Interviewer: The target is human Baculoviral IAP repeat-containing protein 3: MGSSHHHHHHSSGLVPRGSHMLSCELYRMSTYSTFPAGVPVSERSLARAGFYYTGVNDKVKCFCCGLMLDNWKRGDSPTEKHKKLYPSCRFVQSLNSV

The starting antibody Fv, numbered sequentially along each chain, is: VH: EVQLEQSGAELMKPGASVKISCKATGYTSPYLRIEWIKQRPGHSLEWIGEIIPKEGKTYYNEKVKGKVTFTADASSNTAYMQLSSLTSEDSAVYYCARRQDGETYWGQGTTLTVSS VL: DIELTQSPATLSVTPGDSVSLSCRASQSVFIILHWYQQKSHESPRLLIKYASERLSGIPSRFSGSGSGTDFTLSINSVETEDFGVYFCQQDLRMPATFGGGTKLDIK

Structure prediction before any mutation:
Amino acid sequence: MGSSHHHHHHSSGLVPRGSHMLSCELYRMSTYSTFPAGVPVSERSLARAGFYYTGVNDKVKCFCCGLMLDNWKRGDSPTEKHKKLYPSCRFVQSLNSV
Amino acid sequence: EVQLEQSGAELMKPGASVKISCKATGYTSPYLRIEWIKQRPGHSLEWIGEIIPKEGKTYYNEKVKGKVTFTADASSNTAYMQLSSLTSEDSAVYYCARRQDGETYWGQGTTLTVSS
Amino acid sequence: DIELTQSPATLSVTPGDSVSLSCRASQSVFIILHWYQQKSHESPRLLIKYASERLSGIPSRFSGSGSGTDFTLSINSVETEDFGVYFCQQDLRMPATFGGGTKLDIK
Repeated sequence: MGSSHHHHHHSSGLVPRGSHMLSCELYRMSTYSTFPAGVPVSERSLARAGFYYTGVNDKVKCFCCGLMLDNWKRGDSPTEKHKKLYPSCRFVQSLNSV
Repeated sequence: EVQLEQSGAELMKPGASVKISCKATGYTSPYLRIEWIKQRPGHSLEWIGEIIPKEGKTYYNEKVKGKVTFTADASSNTAYMQLSSLTSEDSAVYYCARRQDGETYWGQGTTLTVSS
Repeated sequence: DIELTQSPATLSVTPGDSVSLSCRASQSVFIILHWYQQKSHESPRLLIKYASERLSGIPSRFSGSGSGTDFTLSINSVETEDFGVYFCQQDLRMPATFGGGTKLDIK
């Protein structure tokens, strides 16, 4: 049910399971207050991809599937990397429905 | 259904080394991490660290640095934990665990007994 | 390291009683706090993830609440199969840490 920023029509396939605050992009954004300044991917793009910040280096975790990623490089797309590495994630699949 | 099967109980002498295995079966991914957790009798659970099998990337609790080494064979979906220079403080049940798809799957535990 | 302090250490109750178990974190873990049940000679079982989300198959008498530093696991009308040890766990910050546990005993 998350972000009103959805600039295109989102699927109505929101799954009732996982309605805790981490299913909300804005709440995941709140975990990034200490995110390192030099990381070449944005906090917003990480949160949009389902990740919350762990507080350690640039390490992030997906609230839905548990995938953990770090060492972000310029040009990385958090969403595309998430889809590539664990395409069966329910959150990733909700993104694919567009 | 994901299942984690660990190697059997070990009885070891002080100063030895031991290697404990954790094999994942069912749908899983070598990009997802395997975690290791220690539980001494009558004590709480202690996170030892984790490994991402495909990349061989490891993270250790600072308290166990130099004691523990993780490895993995991504092709067989098996993670390993080696403990070195064993002491009685290493006597515990050791679990592997994997967080996947909103669940946390635990191995059955491997009991390590270190006695002289 | 984030320290999790559970209280009470032991809670003795009669089946049918309602109880609350406390977990307090030394710094905010947002809602990234999980509850496990461990029975004798078994691996831990995840009951509640992210402070309040009950896992499939967990009875509705279990509920979790809290955010930040103070968390509660509630069991409404304890049943005999609920006796065991309950641990809270945070895995926001590395190293992941567990509370010392609350043992739920039959009175």

Designer: All structures and binding effects here are computed predictions, not experimental measurements.

Interviewer: Take heavy p.Ser29Met + light p.Asp91Arg. Ser29 rests against target Tyr86, and Asp91 makes a backbone hydrogen bond to target Lys61. What happens?

Designer: Predicted affinity is much lower, with no reliable pose. Arginine near Lys61 could bring charge repulsion, though either change may be responsible.

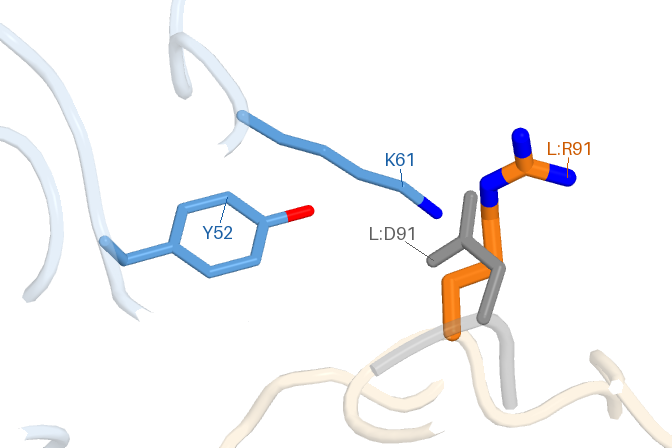
Light p.Asp91Arg, overlaid on the baseline pose, with target Tyr52 and Lys61; old side chains are gray, new ones orange and target residues blue. Here and below, any dashes link polar atoms that lie close in one sampled model; the discussion ignores those that don't recur across predictions.

Interviewer: What about light p.Ile32Gly + p.Asp91Asn? Ile32 lies against target Leu22 and Tyr52, and Asp91 has that bond to Lys61.

Designer: Predicted affinity decreases sharply, and the binding position is uncertain. Losing a hydrophobic side chain and a negative charge could each matter. The start remains the baseline.

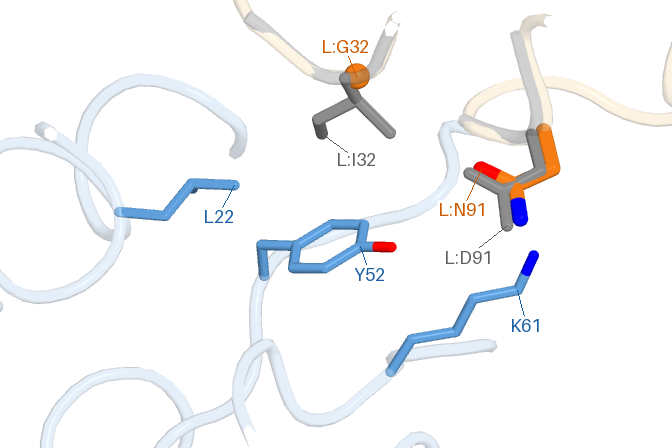
Light p.Ile32Gly + p.Asp91Asn, overlaid on the baseline pose, with target Leu22, Tyr52 and Lys61.

Interviewer: And heavy p.Asp101Lys + light p.Ile31Met? Asp101 hydrogen-bonds to target Tyr86 and, backbone to backbone, to Cys65. Ile31 contacts target Met21, Leu22 and Tyr27.

Designer: No dependable complex emerges, and predicted affinity is far lower. Lysine cannot accept a hydrogen bond as aspartate does, but its effect cannot be separated from the methionine's.

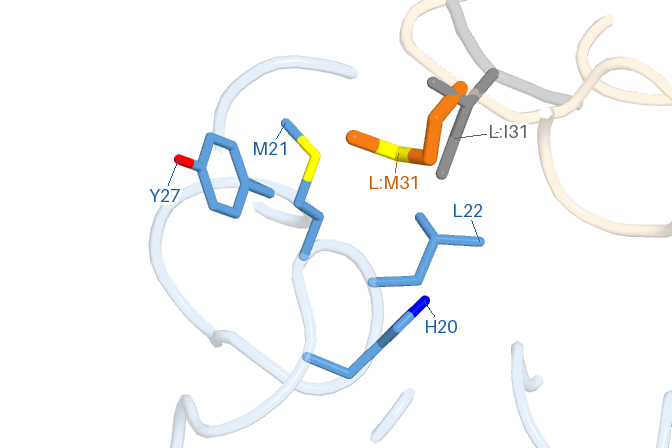
Light p.Ile31Met with target His20, Met21, Leu22 and Tyr27.

Interviewer: How does light p.Ile32Phe fare, at the position touching target Leu22 and Tyr52?

Designer: Predicted affinity increases, making this the baseline. Phe32 meets target Thr31 and Tyr52. Light Leu92 and Arg93 also reach Thr31, while the backbone bond from light Asp91 moves from Lys61 to Tyr52. The ring probably helps the neighboring loop settle against this patch.

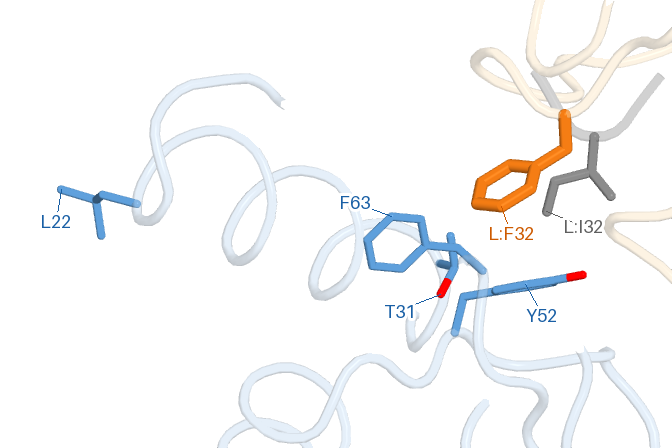
Light p.Ile32Phe with target Leu22, Thr31, Tyr52 and Phe63.

Interviewer: Light Arg93 now hydrogen-bonds to the backbone of target Thr31 and Tyr53. What does p.Arg93Tyr do?

Designer: It leaves predicted affinity much lower, without a trustworthy pose. Arginine's long, flexible side chain can donate hydrogen bonds to separate backbone carbonyls, which tyrosine probably cannot reproduce.

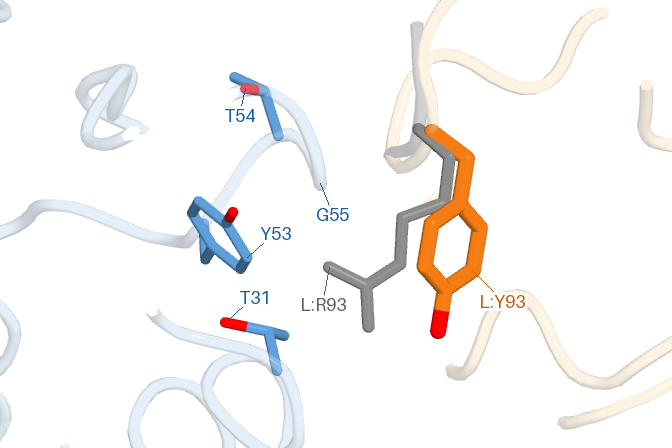
Light p.Arg93Tyr, overlaid on the baseline pose, with target Thr31, Tyr53, Thr54 and Gly55.

Interviewer: Consider heavy p.Tyr31Val + p.Arg99Thr. Tyr31 leans on target Leu85, while Arg99 only grazes target Phe63, Cys65 and Gly66.

Designer: Predicted affinity decreases greatly. Val31 has no lasting contact, and Thr99 just brushes Cys65. The binder shifts, and heavy Ser29 leaves target Tyr86. Both replacements may be too short to reach the surface well.

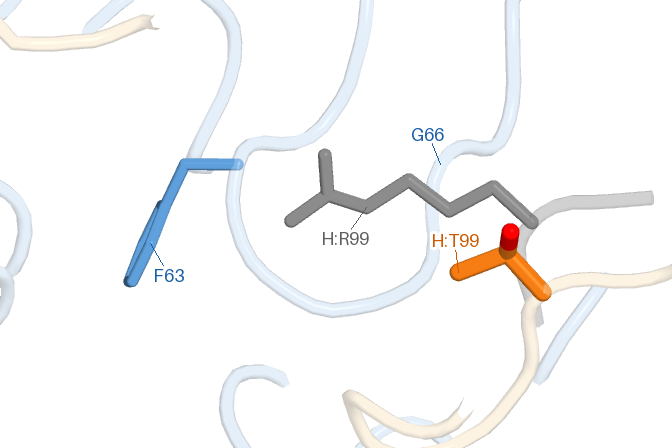
Heavy p.Arg99Thr with target Phe63 and Gly66.

Interviewer: And heavy p.Ile52Glu + p.Arg99Phe? Ile52 hardly meets target Met68, and Arg99 skims that same patch.

Designer: Predicted affinity is higher, so both changes join the baseline. Phe99 packs against target Phe63, Cys64, Cys65 and Gly66, while Glu52 makes no consistent contact. The pose adjusts, light Asp91 forms a salt bridge with target Lys61, and light Met94 reaches Val56 and Met68. A ring plausibly suits the uncharged patch, although neither change is tested alone.

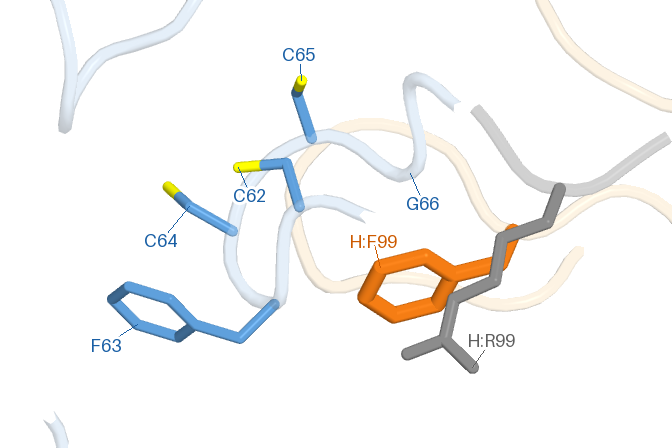
Heavy p.Arg99Phe with target Cys62, Phe63, Cys64, Cys65 and Gly66.

Interviewer: Heavy Leu32 sits against target Leu67 and Tyr86. What comes of p.Leu32Phe?

Designer: Predicted affinity decreases. Phe32 finds no stable contact, the binder moves, and heavy Tyr27 loses its hydrogen bond to target Ser88. The ring seems to fit this spot less well than leucine's branched shape.

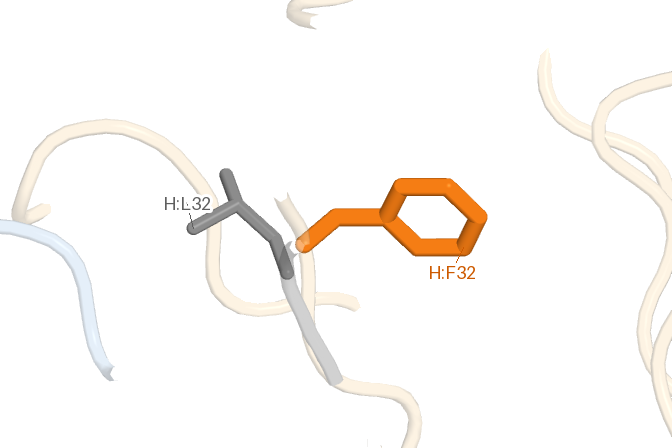
Heavy p.Leu32Phe, with the baseline binder overlaid on the new pose and no target residue near enough to draw.

Interviewer: What about heavy p.Phe99Trp, where the ring covers target Phe63 through Gly66?

Designer: Predicted affinity is essentially unchanged, and Phe99 stays. Tryptophan hydrogen-bonds to the backbone of target Cys64, but the close packing and light Asp91's salt bridge disappear. The gain and losses may cancel.

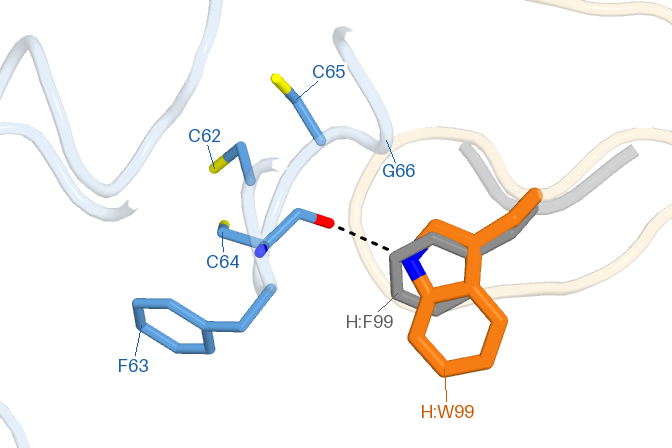
Heavy p.Phe99Trp with target Cys62, Phe63, Cys64, Cys65 and Gly66.

Interviewer: Light Phe30 touches target Tyr27, Ser30 and Thr31. How about p.Phe30His?

Designer: Predicted affinity holds about level, so the baseline stands. His30 keeps Ser30 and Thr31 and adds a hydrogen bond to Ser30, perhaps offsetting the lost Tyr27 contact.

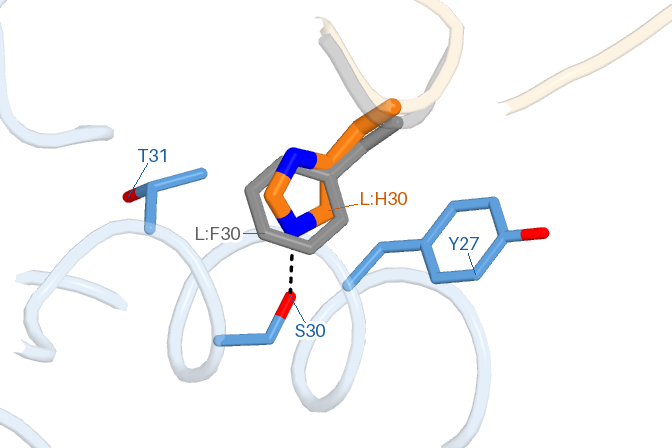
Light p.Phe30His with target Tyr27, Ser30 and Thr31.

Interviewer: And light p.Leu92Trp? The leucine nestles against target Thr31 and Tyr52.

Designer: Predicted affinity is far lower. Trp92 retains only Thr31, and light Asp91 and Met94 lose their backbone bonds to target Tyr52 and Thr54. The bulky ring probably pushes this loop out of alignment.

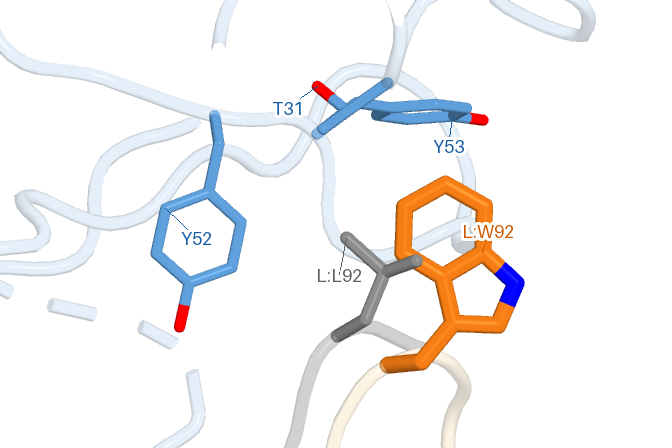
Light p.Leu92Trp with target Thr31, Tyr52 and Tyr53.

Interviewer: Take light p.Ile31Met + p.Arg93Glu. Ile31 currently contacts target Tyr27, and Arg93 bonds to the backbone of Thr31 and Tyr53.

Designer: Predicted affinity decreases steeply, and no pose is convincing. Glutamate cannot donate those bonds, which fits the tyrosine result. Met31 also appears in an earlier variant with much lower predicted affinity, so it may contribute.

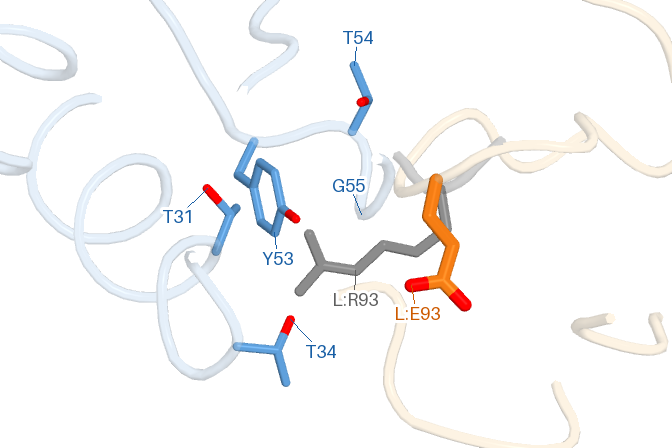
Light p.Arg93Glu, overlaid on the baseline pose, with target Thr31, Thr34, Tyr53, Thr54 and Gly55.

Interviewer: Light Phe32 and Leu92 both touch target Thr31 and Tyr52. What follows from p.Phe32Leu + p.Leu92Ile?

Designer: Predicted affinity is lower. Leu32 contacts target Leu22 and Tyr52, and Ile92 keeps its predecessor's partners. However, the pose shifts and light Asp91 loses its backbone bond to Tyr52. Side-chain shape may matter here, though the contacts do not reveal which change is responsible.

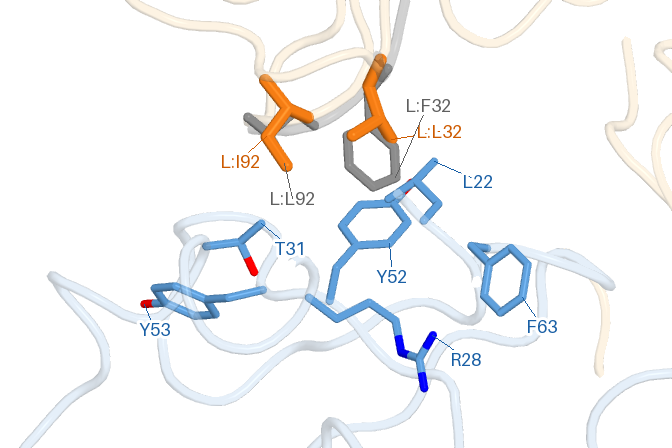
Light p.Phe32Leu + p.Leu92Ile with target Leu22, Arg28, Thr31, Tyr52, Tyr53 and Phe63.

Interviewer: What about heavy p.Leu32Gly + p.Arg33Ala? Leu32 meets target Leu67 and Tyr86. Arg33 rests on target Met68, near the like-charged Lys59.

Designer: Predicted affinity decreases markedly. Gly32 scarcely reaches Tyr86, Ala33 has no persistent contact, and heavy Asp101 loses its backbone bond to target Cys65. Lost packing apparently outweighs any relief from repulsion.

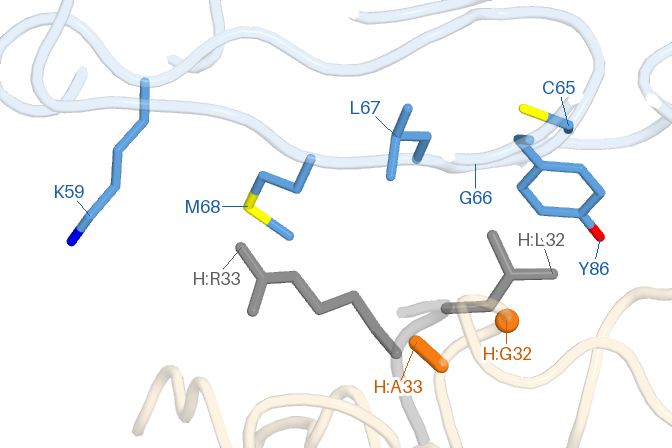
Heavy p.Leu32Gly + p.Arg33Ala with target Lys59, Cys65, Gly66, Leu67, Met68 and Tyr86.

Interviewer: And heavy p.Tyr27Trp + light p.Met94Trp? Tyr27 hydrogen-bonds to target Ser88. Met94 touches target Thr54, Val56, Lys59 and Met68, with a backbone bond to Thr54.

Designer: Here predicted affinity is much lower. Trp27 makes no sustained contact, while Trp94 keeps the backbone bond and all the packing except on Thr54. Losing the Ser88 bond is a plausible cause, but bulk at light 94 could also count.

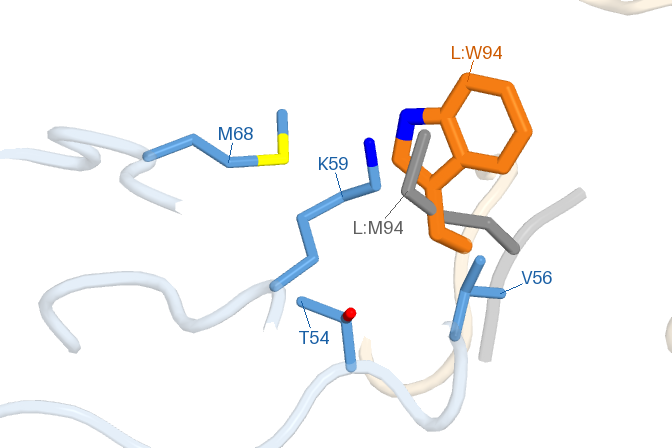
Light p.Met94Trp with target Thr54, Val56, Lys59 and Met68.

Interviewer: How does light p.Phe32Ile + p.Met94Gln fare? Phe32 lies on target Thr31 and Tyr52, and Met94 spans Thr54, Val56, Lys59 and Met68.

Designer: Predicted affinity increases, and this becomes the baseline. Ile32 returns to target Leu22 and Tyr52. Gln94 keeps the backbone bond to Thr54 and hydrogen-bonds to Lys59, which also gains a salt bridge with heavy Glu50. Polar partners probably suit that lysine better than methionine does, though the simultaneous reversion prevents crediting glutamine alone.

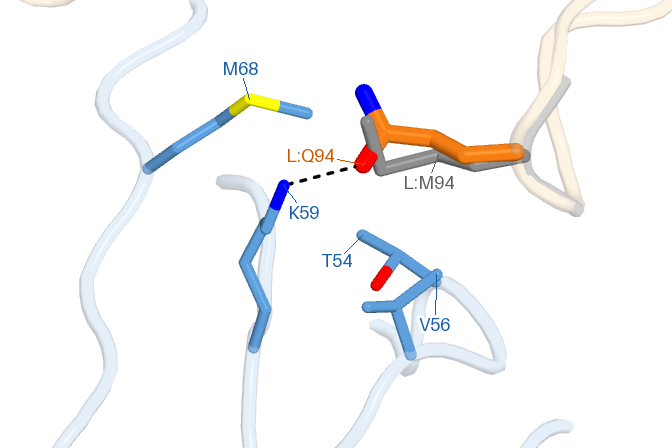
Light p.Met94Gln with target Thr54, Val56, Lys59 and Met68.

Interviewer: Which design comes out best overall?

Designer: That last variant, with a confidently modelled interface and much higher predicted affinity than the start. It carries heavy p.Ile52Glu + p.Arg99Phe and light p.Met94Gln, with light 32 back to isoleucine: VH: EVQLEQSGAELMKPGASVKISCKATGYTSPYLRIEWIKQRPGHSLEWIGEIEPKEGKTYYNEKVKGKVTFTADASSNTAYMQLSSLTSEDSAVYYCARFQDGETYWGQGTTLTVSS VL: DIELTQSPATLSVTPGDSVSLSCRASQSVFIILHWYQQKSHESPRLLIKYASERLSGIPSRFSGSGSGTDFTLSINSVETEDFGVYFCQQDLRQPATFGGGTKLDIK

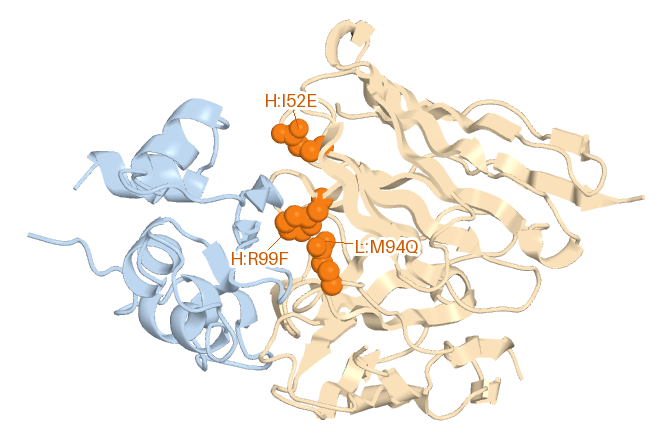
The final complex, with the target pale blue, the binder pale orange and side chains that differ from the start as orange spheres.

Interviewer: What does this target want from a binder?

Designer: The predictions favor an aromatic ring at heavy 99, beside target Cys65 and Gly66, and leucine at heavy 32, against Leu67 and Tyr86. They favor keeping heavy Tyr27, Tyr31, Arg33 and Asp101 for target Ser88, Leu85, Met68 and Tyr86 respectively, though these are only tested in paired changes.

On the light chain, they favor isoleucine or phenylalanine at 32 and leucine at 92 around target Tyr52, with Arg93 bonding to the target backbone. Ile31 is worth retaining against target Tyr27, and position 30 accepts phenylalanine or histidine. The target's lysines appear to prefer acidic or polar partners: light Asp91 for Lys61, and light Gln94 with heavy Glu50 for Lys59.

The predictions argue against extra bulk at heavy 32 or light 92, trimming hydrophobic contacts down to glycine, and removing or reversing the charges at light 91, light 93 or heavy 101.